# Designing a minibinder against a nucleotidyl transferase domain

The target is a polymerase nucleotidyl transferase domain-containing protein from Jiella endophytica, or possibly one domain of it.

Target sequence: MSETRRDPGPMGRSRRNAPIHGLSGLQETPIFCGERERRAMSVVTISERKMREASRRSAAAARVAARLRDYARREGGRFVLFGSAARGTMDHKSDLDVLVDFPIAREHEAFAYLEEACRLEGLDLDALTFRTMSTDFLERNARDLQVLA

Starting binder: MGYRMYLALIELFKDASPELYEKGKDILLKYFFKYKAMKKKGPLSEEEKEAHFQEFLAELRRLLEEAAQ

This is the structural model for those sequences.
Amino acid sequence: MSETRRDPGPMGRSRRNAPIHGLSGLQETPIFCGERERRAMSVVTISERKMREASRRSAAAARVAARLRDYARREGGRFVLFGSAARGTMDHKSDLDVLVDFPIAREHEAFAYLEEACRLEGLDLDALTFRTMSTDFLERNARDLQVLA
Amino acid sequence: MGYRMYLALIELFKDASPELYEKGKDILLKYFFKYKAMKKKGPLSEEEKEAHFQEFLAELRRLLEEAAQ
């Protein structure tokens, strides 16, 4: 009596996207693959991993931003995004850049919340306080600030 | 990167004078962006992170020494 098997089979879904077919020349032409062609294929694969990580960081930043906005509404303050996340240009190495703008008595708790939100998402964080920003910095970067409140 | 210690040090300047506080904030921003540029070149070792903090402290110390003149 043959065994009953349910989806997903070991390679069922992978067969439609079989990594040895399509544009992946590494698997389809091993006997013709020169050193230049192998290096070119390696560059494409590296680029795909970088783009995937950039997308992961961007999505994580959006989820953190939503949590920060909710916290600020509850607790009476704000977070301000700047840098690549605020511009929508995060790459595979981008940190989340945040200014904390809460009354001093609640600043420590706001930092702790921000740090935990980033930790849960595996997102690198660079955080400063809004009150330590120079007027010149704020004026030069006003268009690239995103208030979360 | 936790900048809380950097920030705490700048807040000590707040009571000294408004001029020192502004200069301290400029030094903080200088080192914040220096650190970001270093990270783009690759992961930082603990020694590199410590060196960065010590350079920041040295610049703050020089600022205070000049103000005491």

The site spans target strands bearing Asp97, Asp126 and Leu128, helices bearing Phe111, Glu115 and Phe137, and nearby loops. The 69-residue binder meets it with two helices; all higher residue numbers belong to the target.

All structures and binding outcomes here are computed, not measured. Each step makes substitutions in the template, the best binder so far.

## Step 1

Problem: Consider asparagine in place of Arg4 and aspartate in place of Phe32. Does this raise, lower or preserve predicted binding?

Solution: It lowers it, leaving no reliable pose. In the template, Arg4 on helix 1 pairs with target Glu115, while Phe32 on helix 2 rests against Phe82, Asp126 and Leu128. Aspartate probably suits that oily, partly acidic patch poorly.

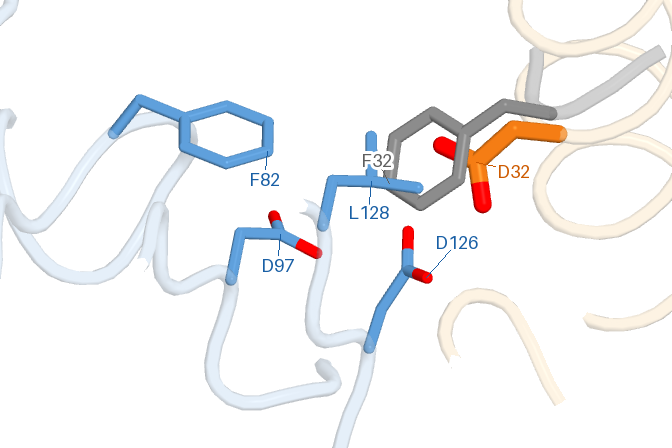
Aspartate in place of Phe32 near target Phe82, Asp126 and Leu128, with old side chains gray, new ones orange and target residues blue. Here and below, any dashes link polar atoms that lie close in one sampled model; the text counts only contacts that most of the models share.

## Step 2

Problem: Can phenylalanine in place of Met1 and aspartate in place of Lys36 be regarded as beneficial?

Solution: No, they are predicted to be highly detrimental, and the pose becomes uncertain. Met1 only grazes the target, but Lys36 on helix 2 forms salt bridges with Asp97 and Asp126, which would likely repel aspartate.

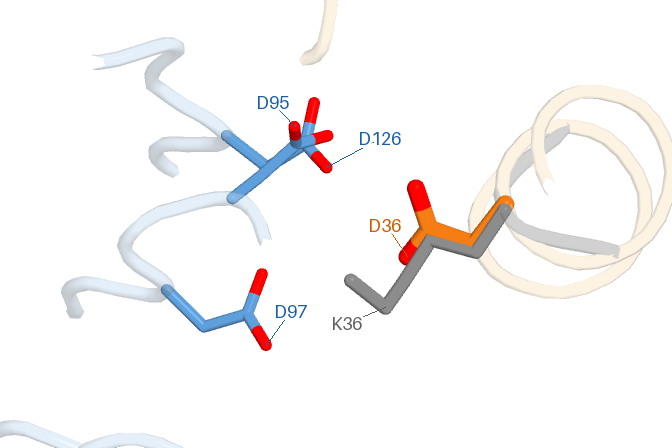
Aspartate in place of Lys36, overlaid on the template's pose near target Asp95, Asp97 and Asp126.

## Step 3

Problem: What do histidine in place of Met1 and methionine in place of Lys36 do to the complex?

Solution: They weaken it greatly in the model, which finds no dependable pose. Methionine is long like lysine but uncharged, suggesting that the target's aspartates need the positive charge, although position 1 also changes.

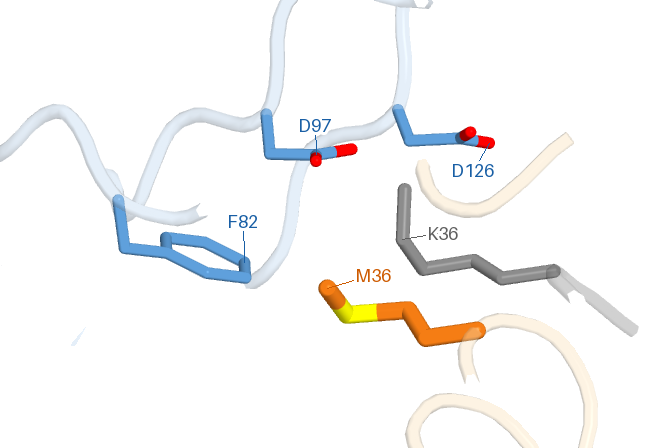
Methionine in place of Lys36 near target Phe82, Asp97 and Asp126.

## Step 4

Problem: If the template acquires isoleucine in place of Leu29 and lysine in place of Phe33, which way would binding move?

Solution: Downward, most likely, with placement unresolved. On helix 2, Leu29 lies against target Met133 and Ser134, and Phe33 against Phe137. Altered branching or an added charge could disturb this largely nonpolar contact.

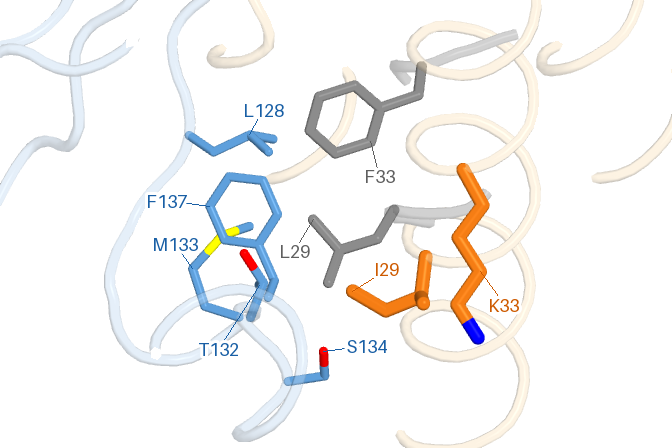
Isoleucine and lysine in place of Leu29 and Phe33, near target Met133, Ser134 and Phe137.

## Step 5

Problem: In which direction do glutamine in place of Arg4 and tryptophan in place of Phe33 push binding?

Solution: Downward, the model predicts, without settling on a pose. Arg4 touches target His108 and Phe111 and pairs with Glu115. Glutamine cannot form that salt bridge, though the bulkier tryptophan may also contribute.

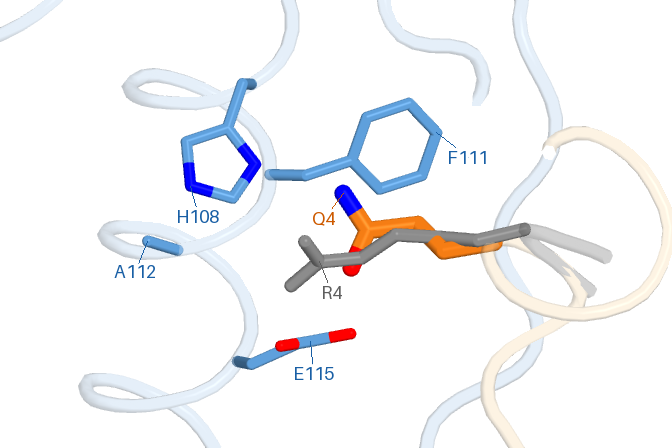
Glutamine in place of Arg4 near target His108, Phe111 and Glu115.

## Step 6

Problem: Consider methionine in place of Tyr3 and aspartate in place of Lys36. Is predicted binding raised, lowered or preserved?

Solution: It is lowered sharply, and no trustworthy pose emerges. Tyr3 on helix 1 normally leans on target Asp126 and Leu128, but the recurring charge reversal at position 36 is the likelier cause.

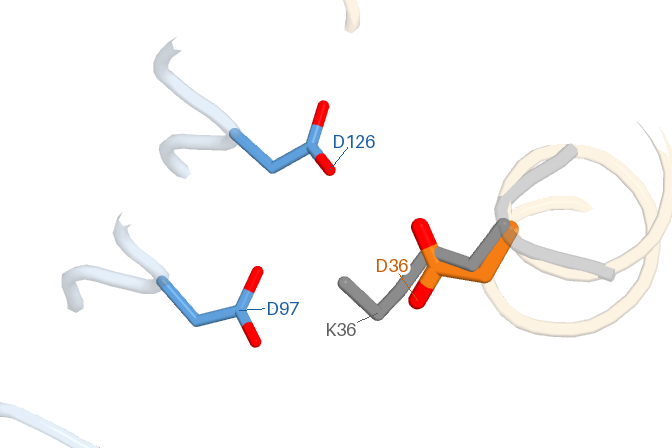
Aspartate in place of Lys36, overlaid on the template's pose beside target Asp97 and Asp126.

## Step 7

Problem: Can arginine in place of Tyr3 and asparagine in place of Leu7 be considered beneficial?

Solution: No, they are computed to be very detrimental, with the pose in doubt. Leu7 on helix 1 nestles against target Phe111, Leu128 and Thr132. Polar asparagine may fit poorly there; arginine's share is unknown.

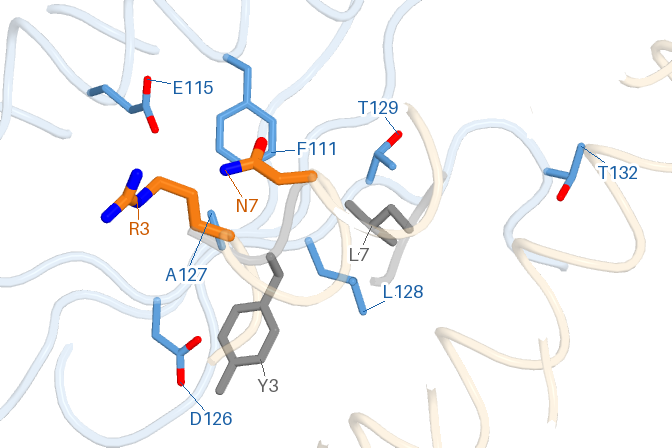
Arginine and asparagine in place of Tyr3 and Leu7, near target Phe111, Glu115 and Leu128.

## Step 8

Problem: What do valine in place of Leu7 and glutamine in place of Phe33 do to predicted binding strength?

Solution: Nothing notable. Val7 keeps only target Thr132, Gln33 just brushes Phe137, and Leu29 loses Met133. These contacts apparently have some slack.

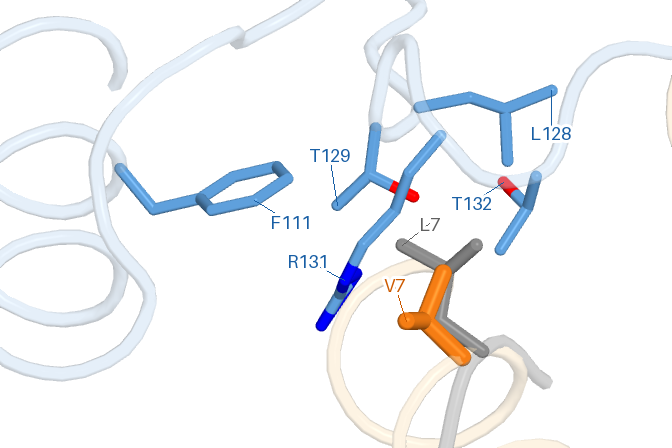
Valine in place of Leu7 near target Phe111, Leu128 and Thr132.

## Step 9

Problem: Suppose the template acquires phenylalanine in place of both Leu7 and Leu28. Which way would binding move?

Solution: Far downward, most likely, with no convincing pose. From different helices, both leucines meet target Leu128 and Thr132, so two larger rings may crowd the same spot.

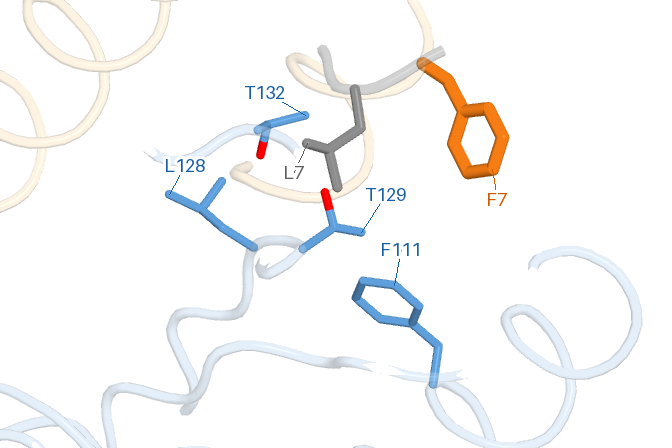
Phenylalanine in place of Leu7, overlaid on the template's pose near target Phe111, Leu128 and Thr132.

## Step 10

Problem: In which direction do histidine in place of Tyr21 and glutamate in place of Lys39 push binding?

Solution: Steeply downward, by prediction, and the pose is unreliable. On helix 2, Tyr21 only skims the target, whereas Lys39 pairs with Asp95 and Asp126. Glutamate probably turns that attraction into repulsion.

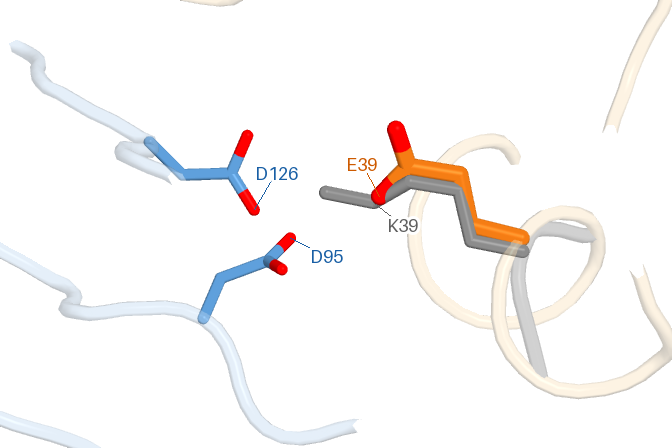
Glutamate in place of Lys39, overlaid on the template's pose beside target Asp95 and Asp126.

## Step 11

Problem: Consider phenylalanine in place of Leu29 and tyrosine in place of Phe33. Do they raise, lower or preserve predicted binding?

Solution: They roughly preserve it. The binder shifts, Phe29 takes over target Phe137, and Tyr33 grazes Arg140. New packing by Tyr3 and Tyr6 may offset contacts lost on helix 1.

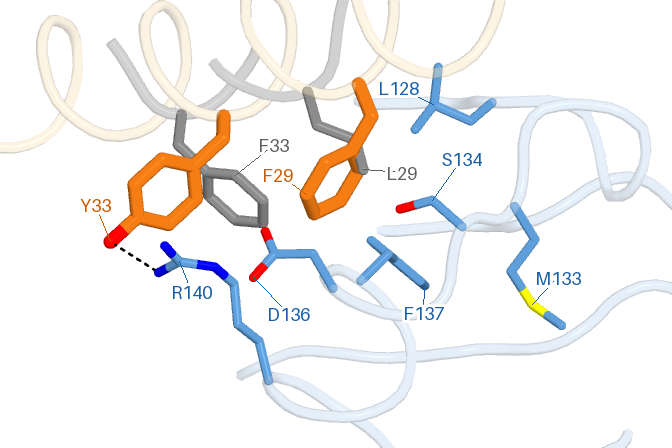
Phenylalanine and tyrosine in place of Leu29 and Phe33, near target Met133, Phe137 and Arg140.

## Step 12

Problem: Can phenylalanine in place of Tyr3 and arginine in place of Lys40 be regarded as beneficial?

Solution: Yes, they are predicted to be highly beneficial, and both enter the template. Phe3 keeps target Leu128 but leaves Asp126. Arg40 on helix 2 retains the salt bridge to Asp91 and backbone hydrogen bond with Lys93, and adds packing against Lys93. Shedding a hydroxyl or gaining arginine's broad tip could each help.

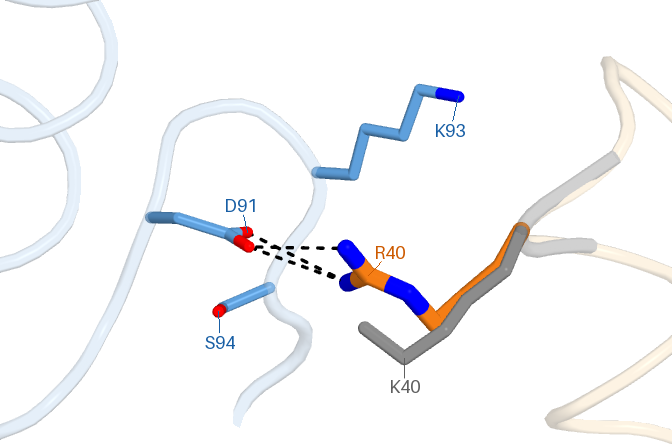
Arginine in place of Lys40 near target Asp91, Lys93 and Ser94.

## Step 13

Problem: What do phenylalanine in place of Leu29 and glutamine in place of Phe32 do to the complex?

Solution: They weaken it severely in the model, leaving its geometry uncertain. Phe29 was tolerated earlier, so suspicion falls on losing Phe32's ring against target Phe82 and Leu128.

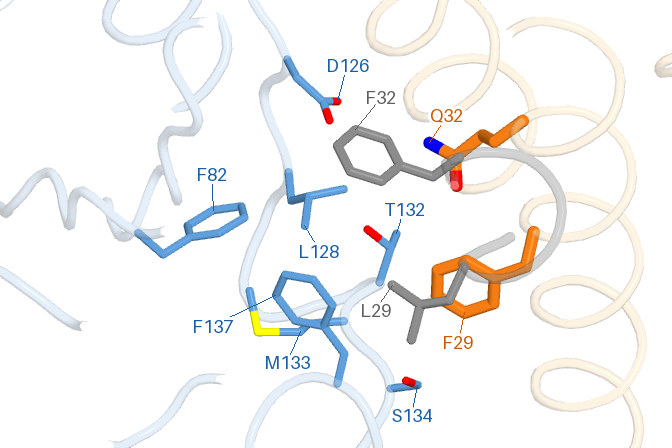
Phenylalanine and glutamine in place of Leu29 and Phe32, near target Phe82, Leu128 and Phe137.

## Step 14

Problem: If the template acquires isoleucine in place of Leu28 and leucine in place of Phe33, where would binding go?

Solution: Far downward, most likely, without a credible pose. The original residues meet target Leu128 and Phe137, respectively. Position 33 has accepted glutamine, so shape at position 28 may matter more.

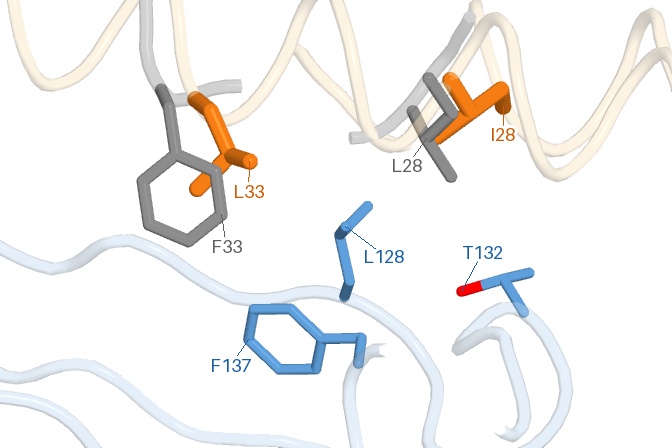
Isoleucine and leucine in place of Leu28 and Phe33, near target Leu128, Thr132 and Phe137.

## Step 15

Problem: In which direction do threonine in place of Phe3 and aspartate in place of Glu11 push predicted binding?

Solution: Sharply downward. Thr3 gives up packing on target Leu128, and Asp11 on helix 1, probably too short, loses the salt bridge to Arg131. The binder shifts, and Arg4 loses its partners.

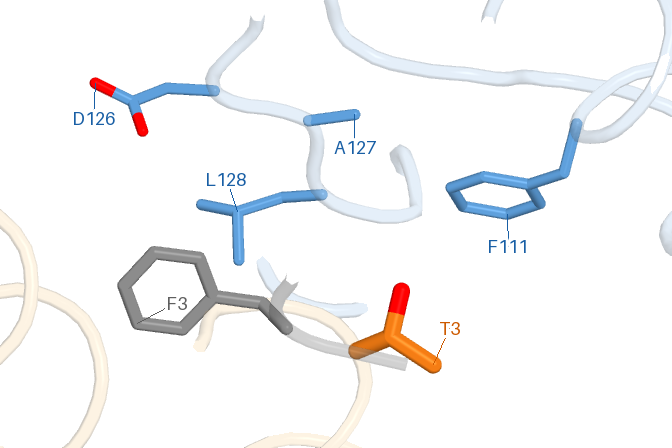
Threonine in place of Phe3 near target Phe111, Ala127 and Leu128.

## Step 16

Problem: Consider tyrosine in place of Phe3 and lysine in place of Arg4. Is predicted binding raised, lowered or preserved?

Solution: It is lowered greatly. Tyr3 hardly reaches target Leu128, Lys4 holds no stable contact, and Leu7 leaves Phe111 and Leu128. Helix 1 seems to loosen despite the conserved charge.

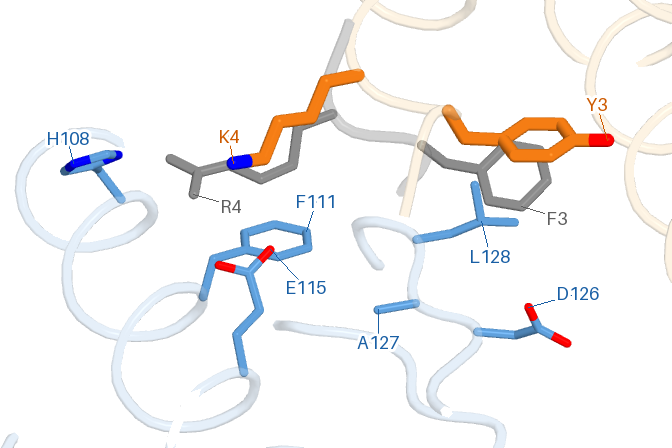
Tyrosine and lysine in place of Phe3 and Arg4, near target Phe111, Glu115 and Leu128.

## Step 17

Problem: Can tyrosine in place of Arg4 and tryptophan in place of Phe33 be considered beneficial?

Solution: No, they are predicted to be strongly detrimental. Tyr4 keeps target Phe111 but loses His108 and Glu115. Trp33 reaches Phe82 as well as Phe137, apparently without making up for the lost polar bonds.

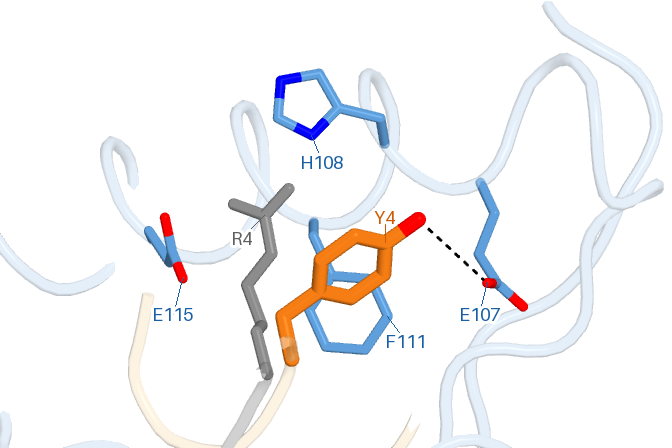
Tyrosine in place of Arg4 near target His108, Phe111 and Glu115.

## Step 18

Problem: What do tyrosine in place of Phe3 and isoleucine in place of Lys25 do to the modelled complex?

Solution: They weaken it greatly. Tyr3 gains hydrogen bonds to target Thr129 and Thr132, but the binder shifts and Leu7 leaves Phe111 and Leu128. Ile25 on helix 2 loses lysine's hydrogen bond to the Arg131 backbone. These losses presumably outweigh the gains.

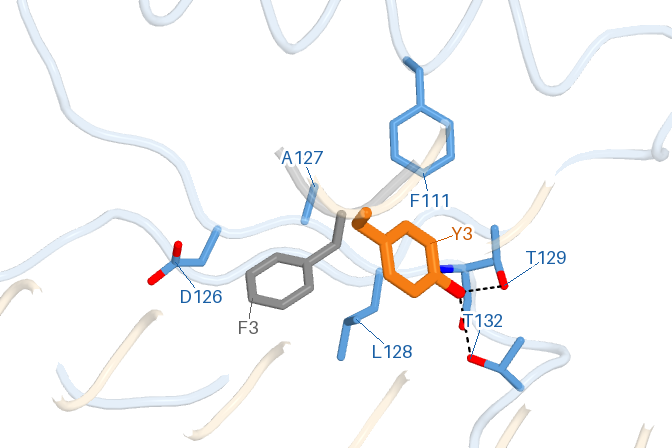
Tyrosine in place of Phe3 near target Leu128, Thr129 and Thr132.

## Step 19

Problem: Suppose the template acquires proline in place of Gly2 and arginine in place of Phe3. Which way would binding move?

Solution: Upward, most likely, and both enter the template. Arg3 leaves target Leu128 and takes over the Glu115 salt bridge from Arg4, while Tyr6 settles against Phe111, Leu128 and Thr129. Pro2 touches the target lightly and may steady the start of helix 1. Their separate effects are unknown.

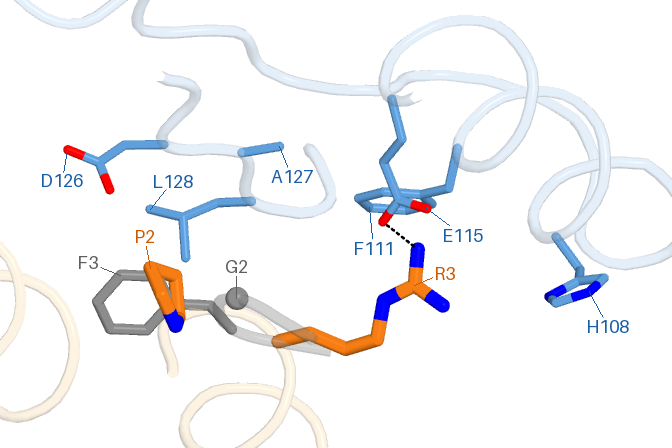
Proline and arginine in place of Gly2 and Phe3, near target Glu115, Asp126 and Leu128.

## The resulting design

The best design carries Pro2, Arg3 and Arg40. Its modelled interface is confident, and it is predicted to bind far better than the starting binder.

Final sequence: MPRRMYLALIELFKDASPELYEKGKDILLKYFFKYKAMKRKGPLSEEEKEAHFQEFLAELRRLLEEAAQ

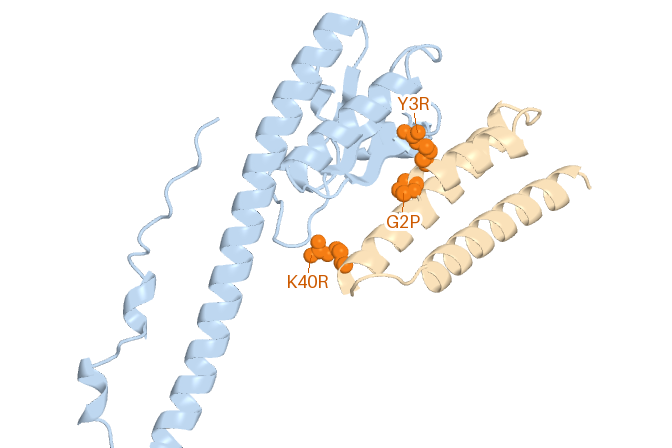
The whole final complex, with the target pale blue, the binder pale orange and side chains that differ from the start as orange spheres.

## What this target wants

Because substitutions come in pairs, these preferences are inferences. The predictions favor positive charges on helix 2: Lys36 and Lys39 facing the target's Asp95, Asp97 and Asp126, and Arg40 facing Asp91. They also favor an arginine that reaches target Glu115, from binder position 3 or 4.

Between these charges, they favor nonpolar packing: Phe32 against target Phe82 and Leu128, Leu29 against Met133 and Phe137, and Tyr6 or Leu7 against Phe111 and Leu128. Position 33 accepts some variety, and position 7 tolerates valine.

The predictions disfavor acidic residues at positions 36 and 39, removing the charge at 36, polar residues at 32, and reshaping Leu28. Extra hydrogen bonds appear to be a poor trade when helix 1 loses its packing.